# Nanobody design against a Bacteroidota glutaredoxin domain-containing protein

Target sequence: MDFTICISPTCPTCISTLQSLEEMNVRLTVRNIDKSEHSLCPSPIIPALYQGHNLIAYGNDIIKYFDS

Starting nanobody (VHH), numbered sequentially like the target: QVQLVESGGGPVEAGGSLRLSCAASGRTERINLMAWFRQAPGKEREFLSVLKLSDGKTSIADSVKGRFTMSRDPAKITVYLQMNGLKPEDTAVYYCAATTYTLEDDDYHEKFFNDWGQGTQVTVSS

Modelled complex:
Amino acid sequence: MDFTICISPTCPTCISTLQSLEEMNVRLTVRNIDKSEHSLCPSPIIPALYQGHNLIAYGNDIIKYFDS
Amino acid sequence: QVQLVESGGGPVEAGGSLRLSCAASGRTERINLMAWFRQAPGKEREFLSVLKLSDGKTSIADSVKGRFTMSRDPAKITVYLQMNGLKPEDTAVYYCAATTYTLEDDDYHEKFFNDWGQGTQVTVSS
Repeated sequence: MDFTICISPTCPTCISTLQSLEEMNVRLTVRNIDKSEHSLCPSPIIPALYQGHNLIAYGNDIIKYFDS
Repeated sequence: QVQLVESGGGPVEAGGSLRLSCAASGRTERINLMAWFRQAPGKEREFLSVLKLSDGKTSIADSVKGRFTMSRDPAKITVYLQMNGLKPEDTAVYYCAATTYTLEDDDYHEKFFNDWGQGTQVTVSS
């Protein structure tokens, strides 16, 4: 199953989340909200993890989702 | 982790050519993309080109299209940047970078790359 993470490169929490996920060997598609249409990343909070159109987790819960 | 080592930089006269190399070692099996960036003094790091390791497809920034070409060694995790028609404004430190992620919409922002080389200096004289 392919996961997509919605982030901004200017968001320090987003960048630290990417670093943690890489250390956990998690493969993701990165979607930059500064470039993408809002409808593709409707979450009011970033970082936001999606599977298709379904919001799976955001913020600190992203790491927790993969850590279990 | 992944170690990236650039080579091939140096001084060159305007109009000349250089070929940069970047050899990857370590945990290379998870690399999805390898890319070239550069940073001129006092400027932000600029994306130049990217290569997807699974199929060898490349993308080149418009600012250097027609002059720079990216390629890879088919036998190992080594990528190249062929630079032709060099100009003084190409003077910069050139960096190799790698990421394990898929980057959507041709968005090759430097913050999305996991691993970086130390850089190689290219100096183009008038």

All structures and binding effects described here were computed predictions, not experimental measurements.

## CDR1 and the strand contact

The first variant put leucine in place of the binder's Arg30, valine in place of Thr102 and leucine in place of His109. Arg30, in CDR1, had formed a salt bridge with the target's Glu22 and a hydrogen bond with its Asn25. In CDR3, Thr102 had paired its backbone with the target's Leu28 and Val30 and rested on Thr29, while His109 lay against Pro9.

The variant ranked worse, so the starting design remained the template, the best design so far. The backbone pairing and Pro9 contact survived, but Leu30 only leaned on Asn25, and the binder's Phe112 lost touch with Val30 and Asn32. No single replacement could be blamed.

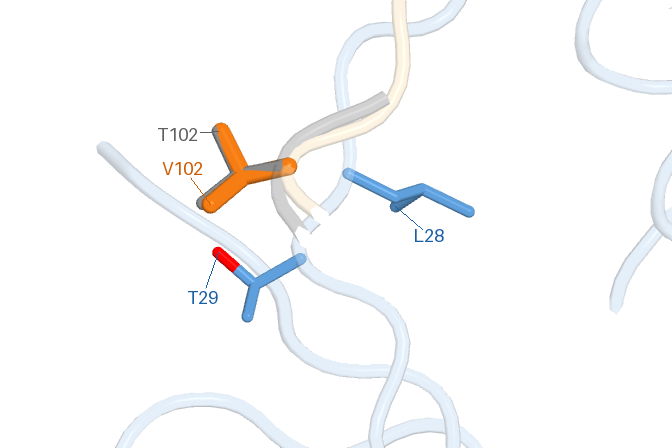
Valine in place of Thr102 beside the target's Leu28 and Thr29, with the old side chain gray, the new one orange and target residues blue. Only one of the repeated predictions is pictured each time, with dashes for its possible hydrogen bonds; the description keeps to bonds found in a majority of the models.

Valine was tried in place of Phe112, a CDR3 residue whose ring lay against the target's Ile7, Pro9, Val30 and Asn32. This was predicted to be deleterious. Val112 only grazed Ile7, probably being too short to cover this largely nonpolar patch.

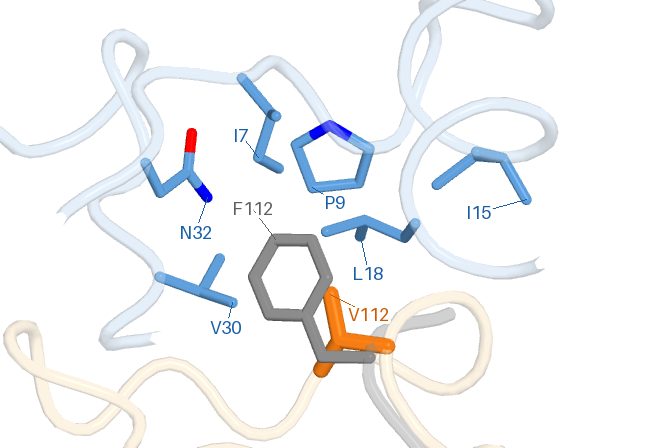
Valine in place of Phe112, with the target's Ile7, Pro9, Val30 and Asn32.

Another variant combined tryptophan in place of the binder's Asn32, tyrosine in place of Thr102 and histidine in place of Glu104. That CDR1 asparagine had no lasting target contact. Thr102 and Glu104 both hydrogen-bonded to the target's backbone, and Glu104 also formed a salt bridge with its Arg31.

The combination ranked worse. Trp32 made no steady contact either, and the backbone bonds persisted, but His104 offered Arg31 only a hydrogen bond. The binder's Arg30 also came near the like-charged target Arg27. Less favorable electrostatics may have mattered, though the replacements were not separated.

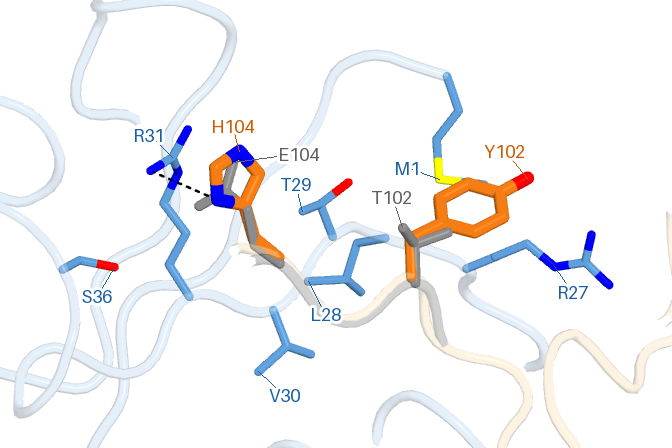
Tyrosine in place of Thr102 and histidine in place of Glu104, along the target's Leu28, Thr29, Val30 and Arg31.

## Around the target's Glu22

Tyrosine in place of Arg30 changed the binder residue that bonded to Glu22 and Asn25. The predicted effect was neutral, and the template was kept. Tyr30 rested on Asn25 without either polar bond, suggesting that the salt bridge had contributed little.

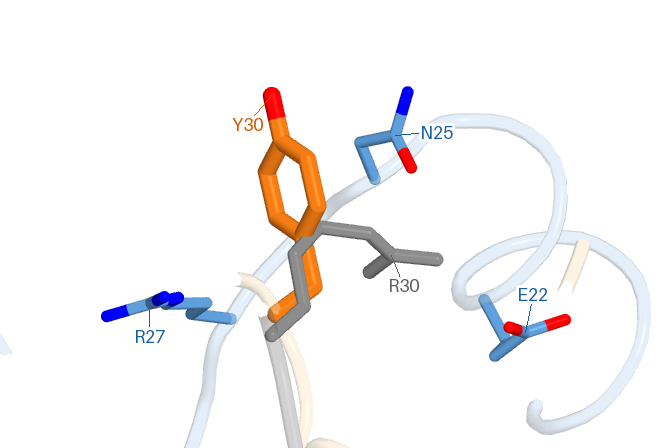
Tyrosine in place of Arg30, near the target's Glu22, Asn25 and Arg27.

Next came valine in place of Tyr101 in CDR3. The tyrosine had sat among Leu18 and Glu22 of the target's helix and the nearby Leu28 and Val30, hydrogen-bonding to the helix backbone.

This variant ranked better and became the template. Val101 kept contact with Glu22, Leu28 and Val30. Elsewhere, the binder's Thr100 gained a hydrogen bond to Glu22, Phe112 reached Ile15 and Asp107 met Lys35. The site seemed to prefer a purely nonpolar side chain, perhaps because burying a hydroxyl cost more than its hydrogen bonds repaid.

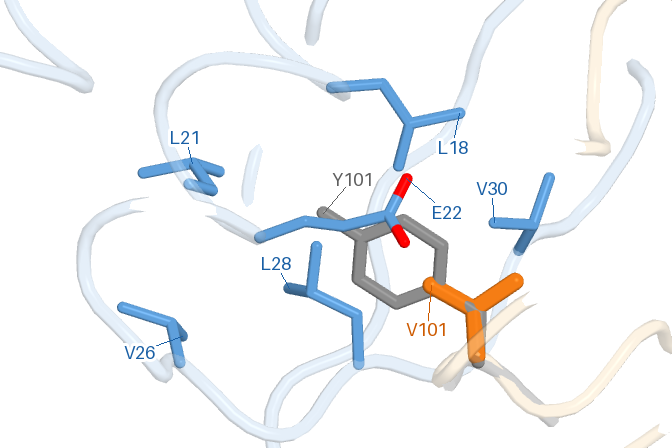
Valine in place of Tyr101, among the target's Leu18, Leu21, Glu22, Leu28 and Val30.

Histidine was then put in place of Arg30, which in this template hydrogen-bonded to the target's Asn25 and the backbone of Glu22. The ranking was essentially unchanged, and the replacement was not kept. His30 scarcely reached Asn25, another sign that these bonds were dispensable.

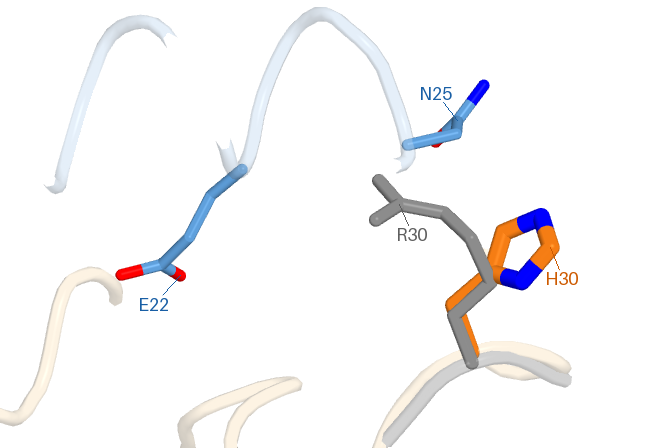
Histidine in place of Arg30, beside the target's Glu22 and Asn25.

Methionine in place of Leu103 altered a CDR3 side chain that pressed on Val30 in the target's strand. The prediction was deleterious. Met103 only brushed Val30, and the flanking Thr102 and Glu104 both came away from Thr29. Branched leucine may have seated this stretch better than flexible methionine could.

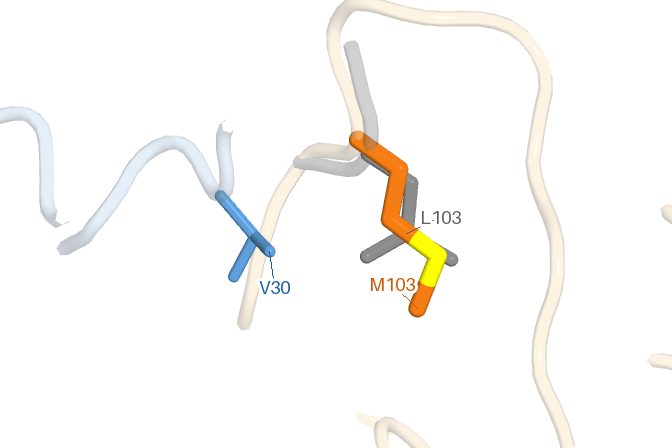
Methionine in place of Leu103, opposite the target's Val30.

One variant carried asparagine in place of Arg30, lysine in place of Asp107 and glutamine in place of Asn114. Arg30 had bonded to Glu22 and Asn25. In CDR3, Asp107 had a hydrogen bond to the target's Asn32 and a salt bridge to Lys35, while Asn114 touched Glu22.

It ranked far worse. The binder could not be placed reliably on the target, so new contacts were unknown. Repulsion between Lys107 and the target's Lys35 was a plausible cause, but that replacement was never tested alone.

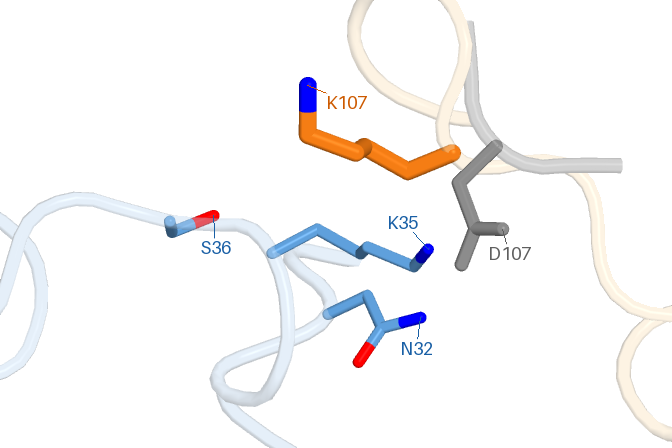
Lysine in place of Asp107, with the target's Asn32, Lys35 and Ser36.

Threonine in place of Arg30 was combined with glycine in place of Thr100 and phenylalanine in place of Val101. Arg30 and Thr100 had both hydrogen-bonded to the target's Glu22, Arg30 also bonded to Asn25, and Val101 touched Glu22, Leu28 and Val30.

Together they were predicted to be beneficial, and all three passed into the template. Phe101 added Leu18 and Leu21 to valine's contacts, Gly100 bonded to Glu22 through its backbone, and Thr30 rested on Asn25. The binder's Glu29 gained a backbone hydrogen bond to Arg27, although Asp115 now lay near the like-charged Glu22. Filling the hydrophobic site without a hydroxyl may have helped, but the credit belonged to the set.

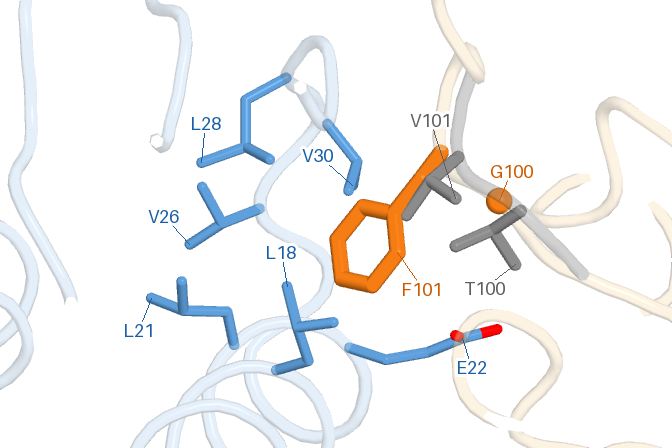
Phenylalanine in place of Val101 and glycine in place of Thr100, with the target's Leu18, Leu21, Glu22, Leu28 and Val30.

## The aromatic sites and the helix face

Tyrosine in place of Phe112 added a hydroxyl to the ring lying on the target's Ile7, Pro9, Val30 and Asn32. The variant ranked about level with the template, which stayed. Tyr112 covered much the same patch, touched Leu18 and hydrogen-bonded to Asn32. Keeping the ring apparently preserved what mattered, and the new bond brought no net gain.

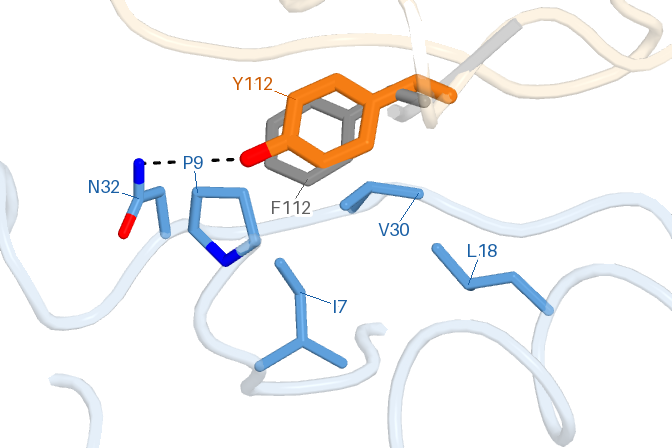
Tyrosine in place of Phe112, with the target's Ile7, Pro9, Leu18, Val30 and Asn32.

Tyrosine in place of Phe112 was also tried with threonine in place of Gly100 and tyrosine in place of Phe101. Gly100 had supplied a backbone bond to Glu22, Phe101 had filled the site lined by Leu18, Leu21, Leu28 and Val30, and Phe112 had covered the patch around Ile7.

This set was predicted to be strongly deleterious. Thr100 only skimmed Glu22 and Arg27, Tyr101 bonded to the helix backbone but missed Leu21, and the binder's Glu29 lost its bond to Arg27. Because Tyr112 alone had been neutral, suspicion fell on positions 100 and 101, consistent with the earlier gain from removing Tyr101.

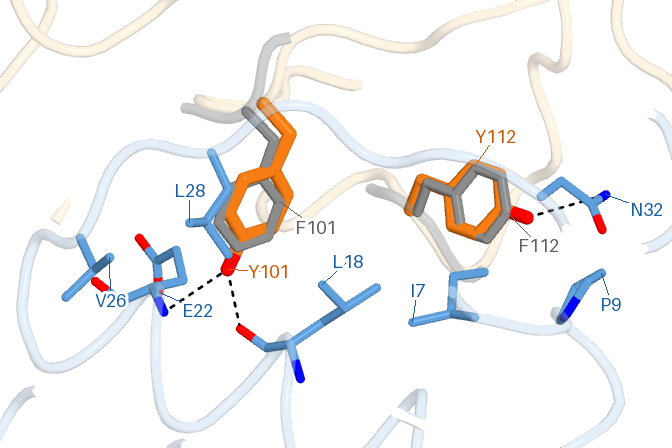
Tyrosine in place of both Phe101 and Phe112, with the target's Ile7, Pro9, Leu18, Glu22, Leu28 and Asn32.

Phenylalanine was introduced in place of Asn114, which touched and hydrogen-bonded to the target's Glu22. The result ranked better and was adopted as the template. Phe114 lay along the helix on Leu18, Gln19 and Glu22, and Phe112 extended its contacts to Ile15 and Leu18. Broader nonpolar coverage of the helix probably outweighed the lost hydrogen bond.

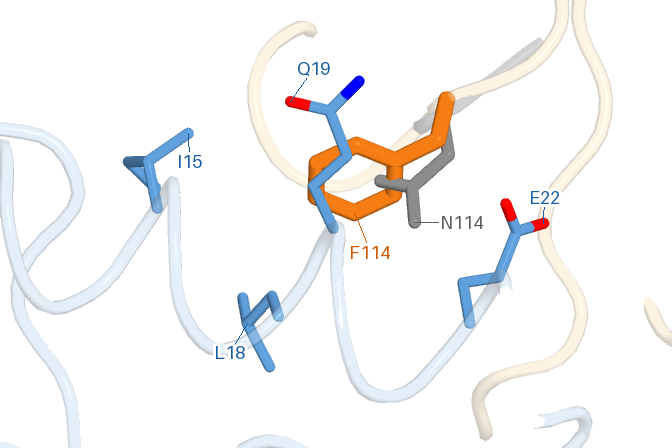
Phenylalanine in place of Asn114, beside the target's Ile15, Leu18, Gln19 and Glu22.

## Side chains facing the target's Val30

Aspartate in place of Leu103 put a charge where leucine had rested on the target's Val30. The variant ranked far worse. Asp103 hardly touched Val30, and new hydrogen bonds from Thr102 and a salt bridge from Asp105 to the target's Arg31 did not compensate. Stripping water from a carboxylate beside a nonpolar residue was probably costly.

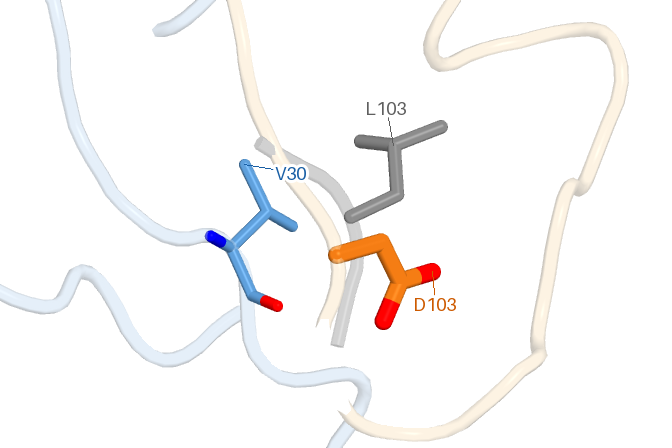
Aspartate in place of Leu103, next to the target's Val30.

Isoleucine was tested in place of Phe112, which by then spanned the target's Ile7, Pro9, Ile15, Leu18, Val30 and Asn32. A deleterious effect was predicted. Ile112 kept only a faint contact with Leu18, and the binder's Leu103 lost its hold on Val30. As with valine, hydrophobicity seemed insufficient without a broad ring.

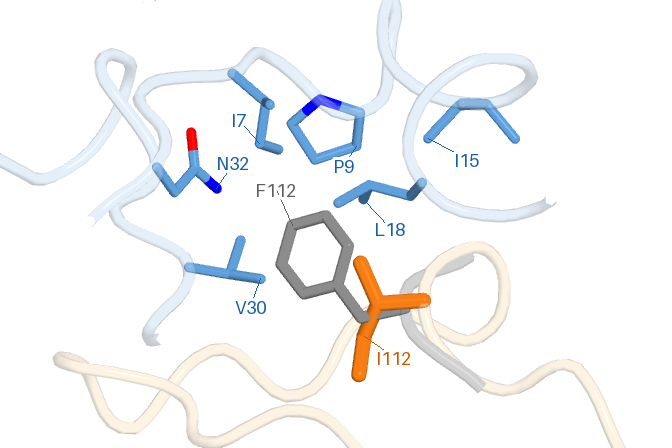
Isoleucine in place of Phe112, with the target's Ile7, Pro9, Ile15, Leu18, Val30 and Asn32.

Glutamine in place of Leu103 offered an uncharged amide where leucine had met Val30. It ranked far below the template. Gln103 made only glancing contact with Val30, suggesting that polarity, even without charge, suited this spot poorly.

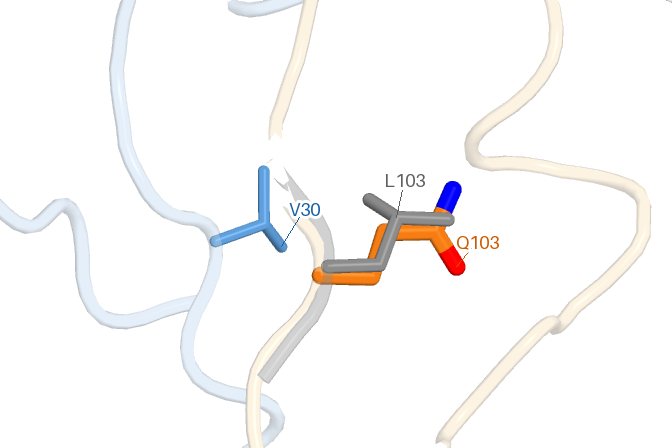
Glutamine in place of Leu103, facing the target's Val30.

With asparagine in place of Phe112, a small polar group took over from the ring spanning the target's strand and helix. The variant ranked worse. Asn112 only brushed Ile7, Leu18 and Val30, presumably leaving much of the patch uncovered.

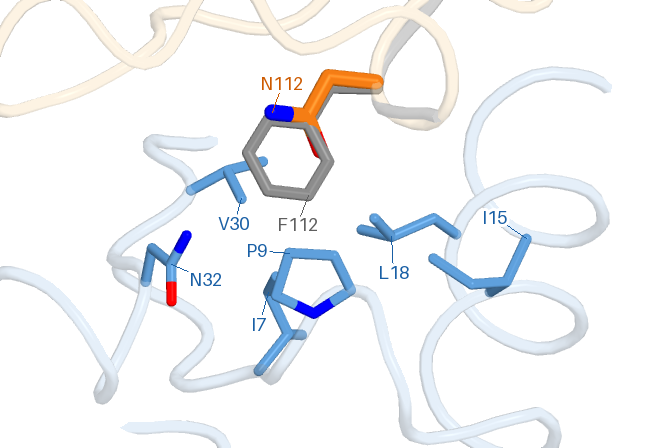
Asparagine in place of Phe112, near the target's Ile7, Pro9, Ile15, Leu18, Val30 and Asn32.

Alanine in place of Leu103 trimmed the side chain resting on Val30 to a methyl group. This was predicted to be deleterious. Ala103 scarcely met Thr29 or Val30, and the binder's Phe112 withdrew from Ile15 and Leu18. The penalty was smaller than with aspartate or glutamine, perhaps because alanine lost packing without introducing a polar group.

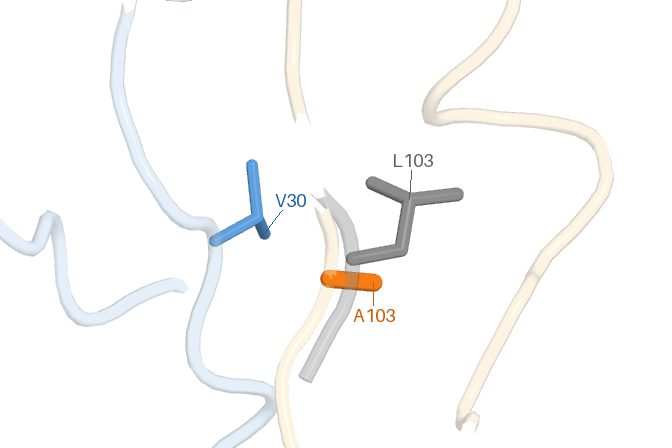
Alanine in place of Leu103, by the target's Val30.

## What the predictions favored

The best design carried threonine in place of Arg30, glycine in place of Thr100, and phenylalanine in place of both Tyr101 and Asn114. It ranked far better than the starting nanobody, and its interface was predicted with confidence.

Its sequence: QVQLVESGGGPVEAGGSLRLSCAASGRTETINLMAWFRQAPGKEREFLSVLKLSDGKTSIADSVKGRFTMSRDPAKITVYLQMNGLKPEDTAVYYCAATGFTLEDDDYHEKFFFDWGQGTQVTVSS

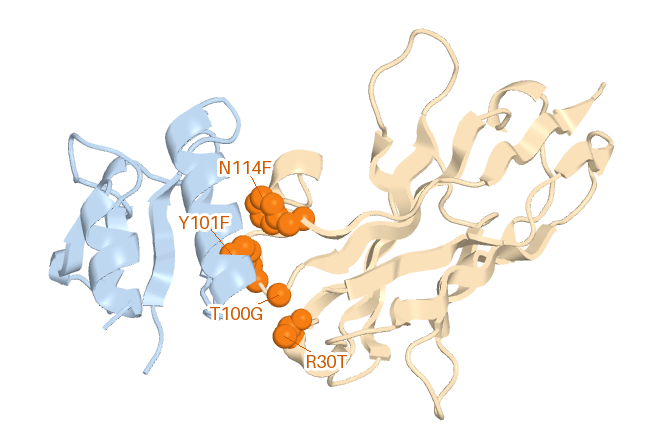
The final complex, with the target pale blue, the binder pale orange and side chains that differ from the start as orange spheres.

The predictions favored a CDR3 that paired its backbone with the target's Leu28 and Val30 through positions 102 and 104, and covered the nonpolar surface between that strand and the helix. Binder position 101 preferred a nonpolar side chain, with phenylalanine beside Gly100 in the best combination. Position 103 preferred leucine to every alternative tried. Position 112 needed an aromatic ring, either phenylalanine or tyrosine, and position 114 gained from phenylalanine against the helix.

Glu104 and Asp107 complemented the target's Arg31 and Lys35 and appeared worth keeping, although both were changed only in combinations. Binder position 30 was permissive, accepting tyrosine or histidine. The predictions argued against tyrosine at 101, polar or small residues at 103, nonaromatic residues at 112 and, less certainly, a positive charge at 107.